A lysine on one strand of the target holds out a long, positively charged side chain, within reach of two of the binder's loops. The target is a THUMP domain-containing protein from Nitrososphaerota, possibly a single domain of it, and the binder is a nanobody.

Target: MTGSGQQGSAISVKARAICGPTESEEKIRQAIVRALGLTREPSFTAHKLTGVFGEPITVLETELAGMDAEAALRRLEESLPSGYLEAGTESAGRVKTIHVRLNKQFALLGVIQPVSEDAIKIEIRIRKEY

Starting nanobody: QVQLQESGGGLVQAGGSLRLSCAASGTTTSDDYYGWYRQAPGKEREFVATILSDGRMYYADSVKGRFTISRDNAKNTVYLQMNSLKPEDTAVYYCAVNHNDILISPSDADYWGQGTQVTVSS

A model of the two together, with the target as the first chain:
């Protein structure tokens, strides 16, 4: 841990999860809320999509800005290994983007656990400052 | 850095078919997510179809059963087969890619193609 040069302000934190036809939207929303460390439920958008066989799915999405985005970023940085975060990071100009994928079921229990599939997908956008 | 180039647009009579292609180049992987959007004059760009990195495919209700998205990883190309075309399908069609997640809204796109015009005459 160093105190030098690691500054930036979060522009946004966007979180999404796919809610399959047999999954509870309420539980998936709560999983996202707990993954982001929120004290109250944010506004969610529900995107309704139709699969090849007509099956419905819902993609639940929320986007945080301001102090909420900063708090979520700090929580994730404290909960996840730096190597994981570095591997999920890309930069374009003065914007750094961190990609995080968390287990939906563990998140519902308040546990931050990386997973590769069927994840809560979190995109953290950071404006780099000097 | 990704470049997307759509092709296959044109003029077709109602009830006809077209196949659009989107050739991707640059820093792409088999884990990328692709989608098709369209924009009619005076309207906002709207979602048409999406294909996830694992091959699952989803569609807007207006095109379900008529349009099919597909992907050929060996050719790094995504397709949109459009059957039973209607005049209301007339639009510029855009391919998009996101490196990390499903494409739904236009703001999800990391990169856009230049678009290809599809015109369906009545």
């Amino acid at each position: 841990m160093t105190g030098s040069g690691q500054q930036g302000s979060a522009i946004s934190v966007k979180a999404r999860a796919i809610c399959g036809p047999t999954e509870s939207e309420e539980k998936i929303r709560q999983a996202i809320v707990r993954a982001l460390g929120l004290t109250r439920e944010p506004s969610f958008t529900a995107h309704k999509l139709t699969g090849v066989f007509g099956e419905p799915i819902t993609v639940l999405e929320t986007e945080l800005a301001g102090m909420d985005a900063e708090a979520a970023l700090r929580r994730l940085e404290e909960s996840l290994p730096s190597g994981y975060l570095e591997a999920g990071t890309e930069s374009a100009g003065r914007v750094k983007t961190i990609h995080v994928r968390l287990n939906k079921q563990f998140a519902l229990l308040g546990v931050i656990q990386p997973v590769s599939e069927d994840a809560i997908k979190i995109e953290i956008r950071i404006r780099k400052e000097y | 850095q990704v470049q997307l180039q759509e092709s296959g647009g044109g003029l077709v009579q109602a009830g006809g078919s077209l196949r659009l292609s989107c050739a991707a180049s640059g820093t792409t992987t088999s884990d990328d997510y692709y989608g098709w959007y369209r924009q009619a004059p005076g309207k906002e760009r709207e979602f048409v179809a999406t294909i996830l990195s694992d091959g699952r495919m989803y569609y807007a209700d207006s095109v379900k059963g008529r349009f099919t998205i597909s992907r050929d990883n060996a050719k790094n190309t995504v397709y949109l087969q459009m059957n039973s075309l209607k005049p209301e399908d007339t639009a510029v069609y855009y391919c998009a890619v996101n490196h990390n997640d499903i494409l739904i809204s236009p703001s999800d796109a990391d990169y856009w193609g230049q678009g290809t015009q599809v015109t369906v005459s009545s």

That lysine is K121, with residues numbered sequentially along each chain and not by an antibody scheme. Nothing here is measured: the structures are predicted, and every outcome comes from comparing modelled interfaces.

Problem: What does I104T, in the binder's CDR3, do to the starting design?

Solution: Predicted affinity falls sharply. I104 lies against the target's H47, L49 and V59, and with threonine the model cannot place the binder reliably. A smaller, more polar side chain probably covers this largely hydrophobic patch poorly.

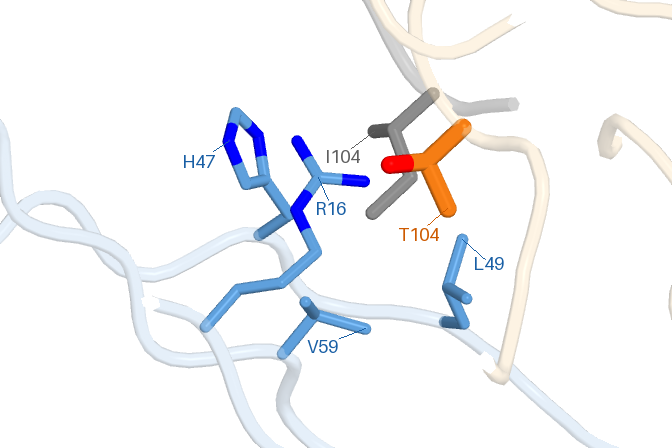
I104T near the target's H47, L49 and V59, with the old side chain gray, the new one orange and target residues blue. In every panel, a dashed line is a polar contact in that particular model; the description keeps to bonds found in a majority of the models.

Problem: What if CDR3 takes N100Y and I104S together?

Solution: The result is a large fall in predicted affinity. N100 hydrogen-bonds to the target's H99 and, through its backbone, to R101 and K121, but the mutant has no dependable binding mode. Serine plausibly repeats threonine's shortcoming at 104, so tyrosine cannot be judged separately.

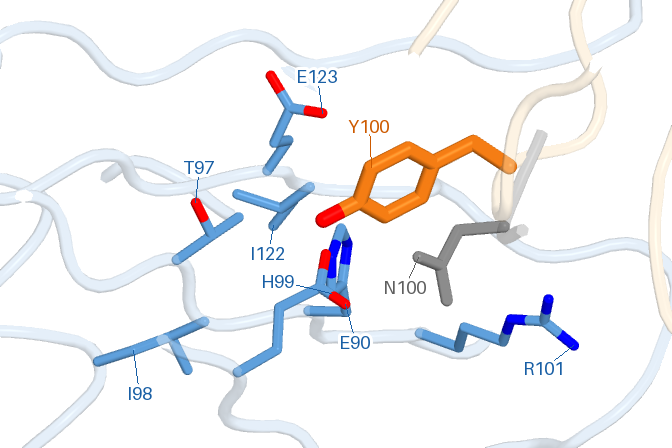
N100Y laid onto the earlier design's pose, near the target's E90, H99 and R101.

Problem: How does the binder respond to D31S in CDR1 with M57R in CDR2?

Solution: Predicted affinity holds level. Neither residue at 31 keeps contact with the target, and arginine rests on the target's V52 as methionine does, perhaps using its hydrocarbon stem. The backbone bond from N100 to the target's K121 disappears at no evident cost. The starting design stays.

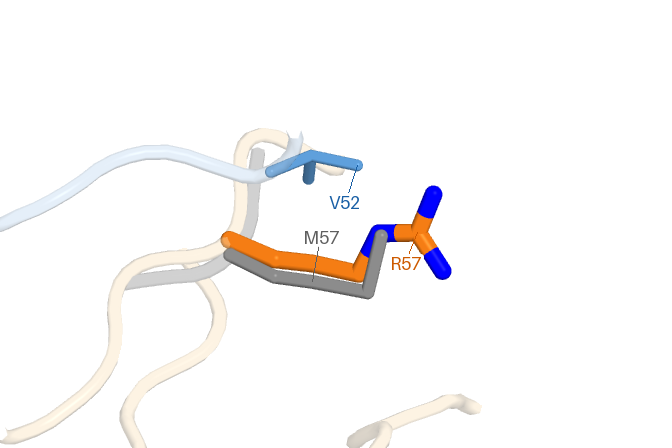
M57R beside the target's V52.

Problem: Does Y33W, in CDR1, help or hurt?

Solution: It brings a steep fall in predicted affinity. Y33 hydrogen-bonds to the target's K121, whereas the tryptophan mutant finds no convincing position. Tryptophan is bulkier and lacks the hydroxyl that can accept a bond from lysine, and either difference may matter.

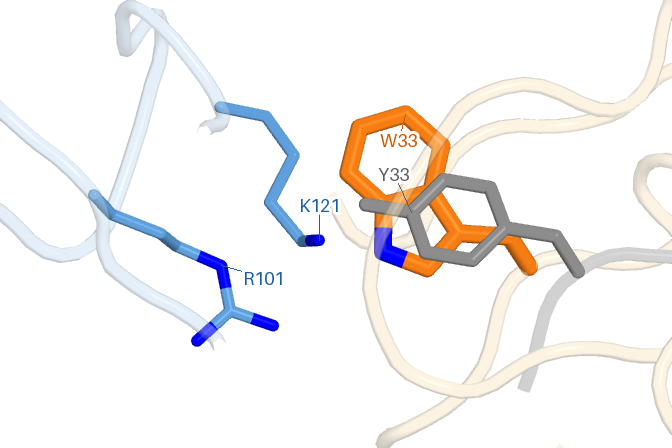
Y33W near the target's R101 and K121.

Problem: What follows from Y33D together with Y59K in CDR2?

Solution: Predicted affinity falls a long way, and the modelled complex becomes uncertain. Aspartate suits the target's K121 in charge but may be too short to replace tyrosine. Y59, which bonds backbone to backbone with the target's T50 and leans on V52, changes too, so the cause is unresolved.

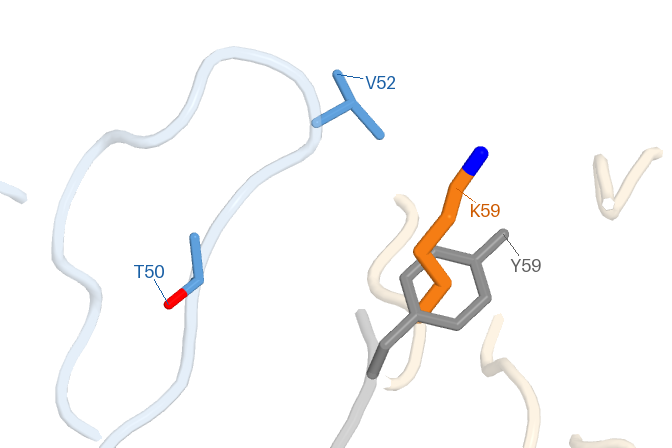
Y59K beside the target's T50 and V52.

Problem: And Y59V, paired with H99R in the binder's CDR3?

Solution: Predicted affinity is about unchanged, and neither substitution is kept. Valine gives up the contact with the target's V52 but retains the backbone bond to T50, suggesting that the main chain matters more here than the ring. The binder's residue 99 makes no lasting contact in either form.

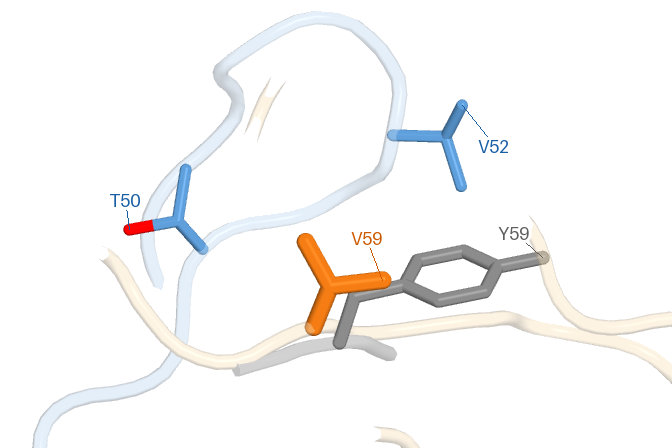
Y59V beside the target's T50 and V52.

Problem: What happens with Y59W plus D101N in CDR3?

Solution: Down goes predicted affinity, by a wide margin, and the binder's placement is unclear. Its D101 forms a salt bridge with the target's K121, which neutral asparagine cannot do. Tryptophan might also crowd the target's T50 and V52, and this mutant cannot separate those explanations.

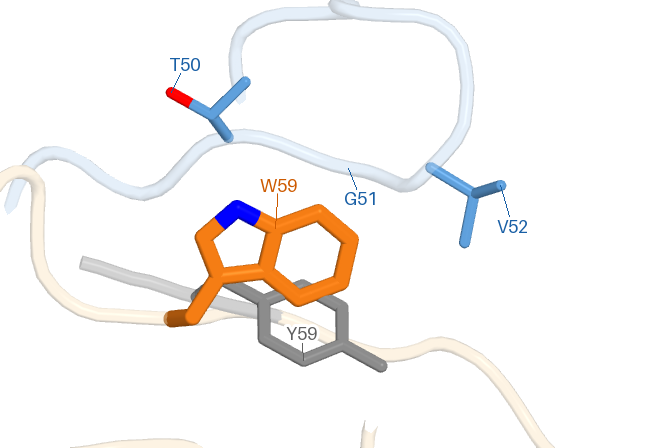
Y59W near the target's T50, G51 and V52.

Problem: What does N100H do on its own?

Solution: Predicted affinity rises, making this the best design so far. Histidine preserves asparagine's bonds to the target's H99, R101 and K121, and also touches and hydrogen-bonds to E90. Its ring, able to both donate and accept hydrogen bonds, appears to span a gap that asparagine leaves open.

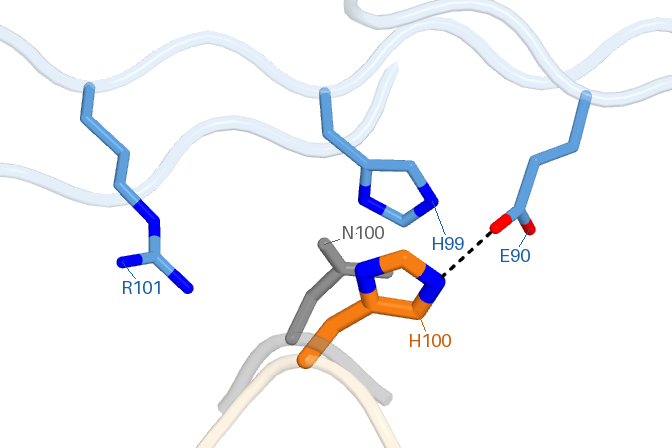
N100H among the target's E90, H99 and R101.

Problem: Building on that design, what comes of M57R with H100D?

Solution: Predicted affinity falls steeply. Arginine again rests on the target's V52. Aspartate keeps the bond to the target's H99 and forms a salt bridge with R101, but loses E90 and the backbone bonds, while the binder's D101 gains a bridge to the target's R16. An acid near E90 is a plausible, though not isolated, cause, and new salt bridges evidently guarantee nothing.

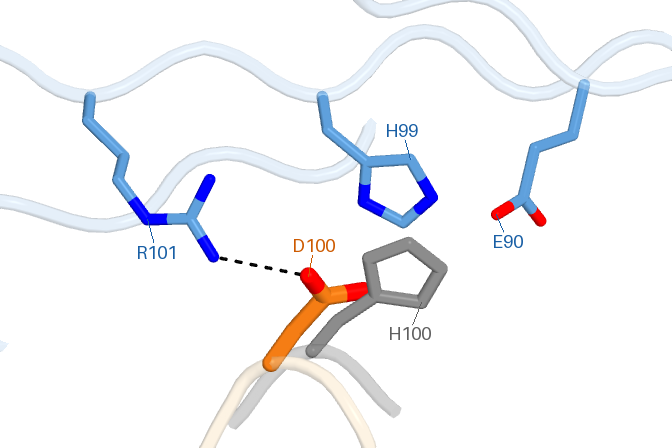
H100D among the target's E90, H99 and R101.

Problem: Where does D108Q, in CDR3, take us?

Solution: To a fall in predicted affinity. D108 forms salt bridges with the target's K14 and R16, while glutamine merely lies against R16, and the binder's I102 loses its backbone bond to that arginine. The binder's D61 and D101 pick up contacts with T50 and R16 respectively, apparently too little to replace the missing charge.

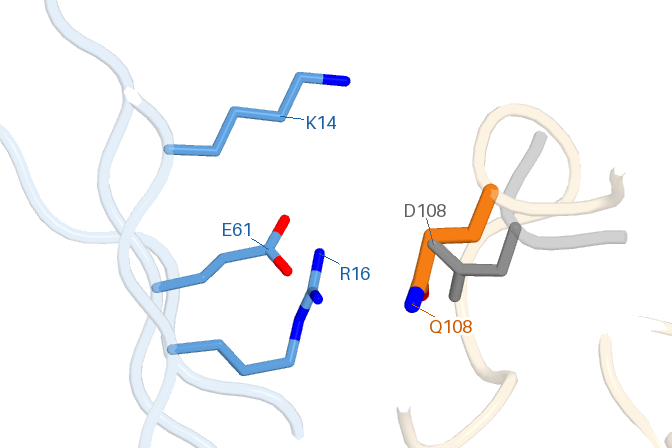
D108Q near the target's K14, R16 and E61.

Problem: What about two prolines, S53P in CDR2 and L103P in CDR3?

Solution: Predicted affinity rises, and both enter the best design so far. Neither position holds on to the target before or after. Elsewhere, the binder's D101 gains a salt bridge to the target's R16, and Y58 loses touch with G51. Proline may steady a loop in a useful shape, but the contacts do not show which substitution helps.

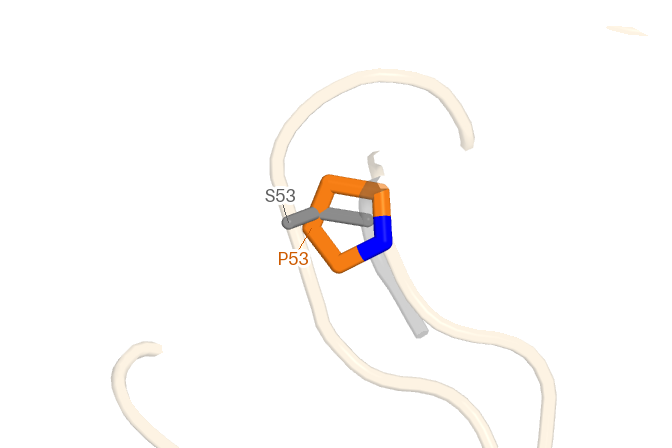
S53P, with no target residue close enough to be drawn.

Problem: How do Y58R in CDR2 and H100E fare?

Solution: There is a severe fall in predicted affinity, with no trustworthy complex. Y58 covers the target's I18, L49 and I57, an unlikely home for a charge. Glutamate at 100 would also face the target's acidic E90. Either could be responsible.

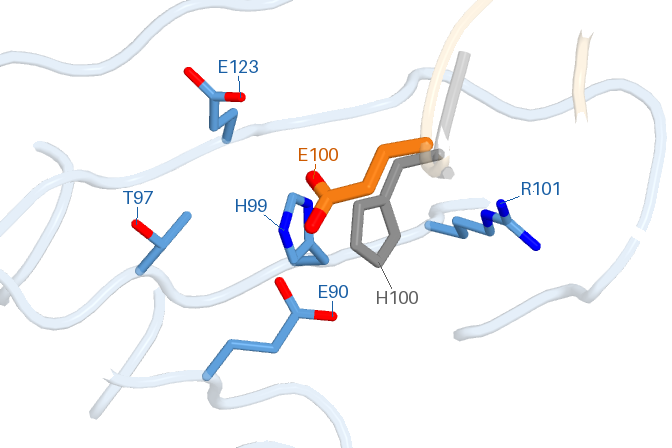
H100E laid onto the earlier design's pose, near the target's E90, H99 and R101.

Problem: What is the effect of M57L with D108G?

Solution: Predicted affinity falls heavily, and the model no longer settles on a position. Glycine removes the charge facing the target's K14 and R16 and may loosen CDR3. That fits the glutamine result, although branched leucine could also sit poorly on the target's V52.

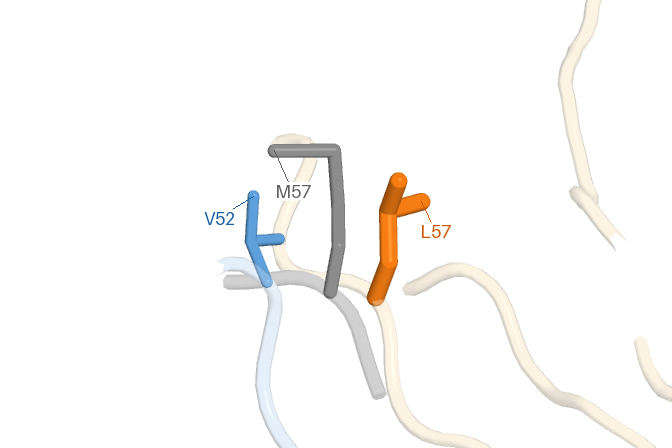
M57L beside the target's V52.

Problem: What changes with Y33F and, in CDR2, R56V?

Solution: Predicted affinity falls. Phenylalanine only grazes the target's K121, having no hydroxyl to bond with it. Valine loses R56's faint contact with the target's I18, while the binder's Y58 regains G51. The missing hydroxyl fits the other results at 33, but valine may contribute.

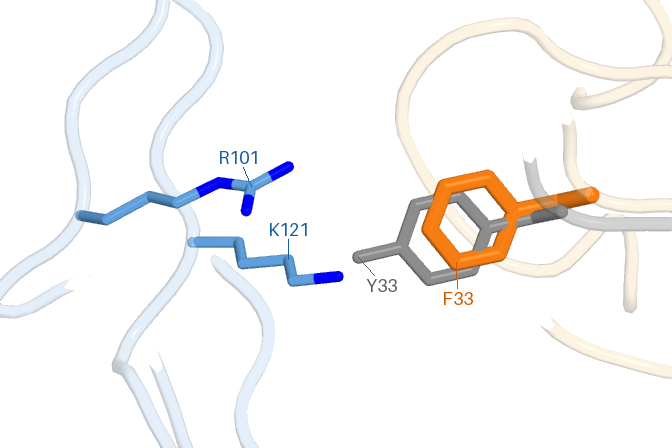
Y33F near the target's R101 and K121.

Problem: And if Y33R comes with S105L in CDR3?

Solution: A large fall in predicted affinity follows, with the binding mode in doubt. Arginine would bring positive charge toward the target's K121 and R101. Leucine adds bulk where S105 just brushes the target's H47, so both are suspects.

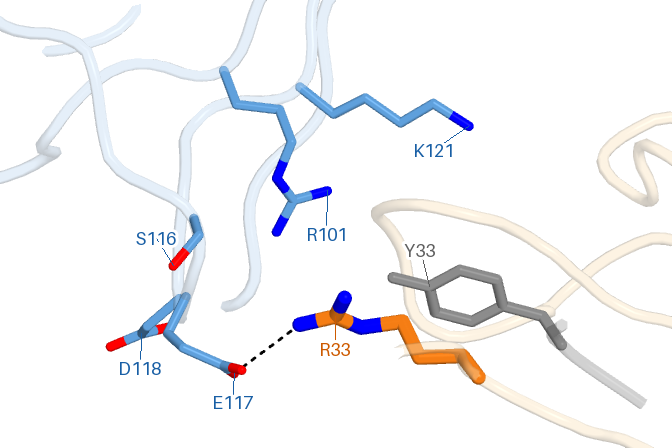
Y33R near the target's R101, D118 and K121.

Problem: What does D101E do by itself?

Solution: Predicted affinity falls sharply. The binder's D101 bridges the target's R16 and K121, yet with glutamate no reliable complex emerges. The charge is the same, so the extra methylene probably misplaces the carboxylate or disturbs the loop.

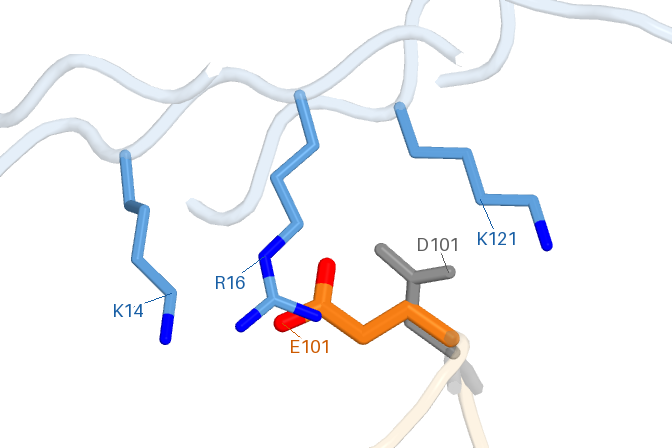
D101E laid onto the earlier design's pose, near the target's K14, R16 and K121.

Problem: What do T28I in CDR1 and Y58F bring?

Solution: A rise in predicted affinity, and both are kept. Residue 28 has no persistent target contact either way, and phenylalanine covers the target's I18, L49 and I57 just as tyrosine does. Shedding a hydroxyl may suit that hydrophobic surface, but the unchanged contacts cannot assign the gain.

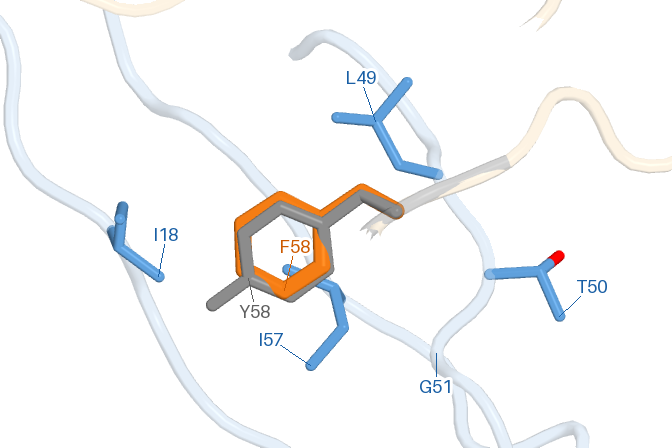
Y58F beside the target's I18, L49 and I57.

The overall best design carries T28I, S53P, Y58F, N100H and L103P. Its interface is modelled with confidence, and its predicted affinity is far above that of the start.

Final nanobody: QVQLQESGGGLVQAGGSLRLSCAASGTITSDDYYGWYRQAPGKEREFVATILPDGRMFYADSVKGRFTISRDNAKNTVYLQMNSLKPEDTAVYYCAVNHHDIPISPSDADYWGQGTQVTVSS

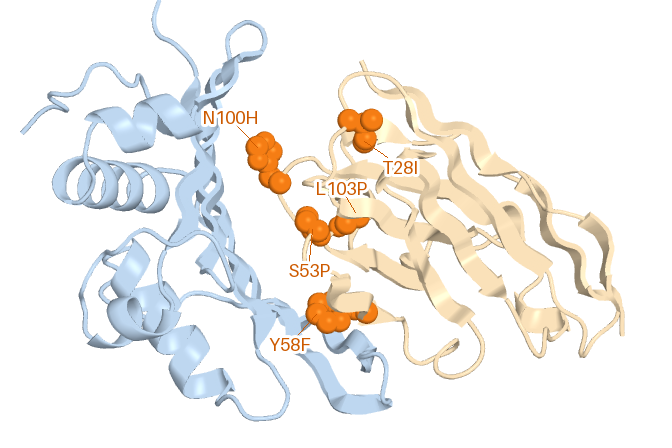
The whole final complex, with the target pale blue, the binder pale orange and side chains that differ from the start as orange spheres.

What does this target want from a binder? On its charged side, the predictions favor precisely placed partners: tyrosine at binder position 33 for K121, aspartate at 101 between R16 and K121, aspartate at 108 for K14 and R16, and histidine at 100 reaching E90 and H99. On its hydrophobic side, they favor isoleucine at 104 against H47 and V59, and an aromatic ring at 58 over I18, L49 and I57. The backbone at 59 pairs with the target's T50, and the side chains at 57 and 59 allow some variation.

The predictions argue against a small polar residue at 104, a neutral one at 108, and a longer acid at 101. With less certainty, since most of the evidence comes from paired substitutions, they also discourage an acid at 100, a charge at 58, and replacing the tyrosine at 33.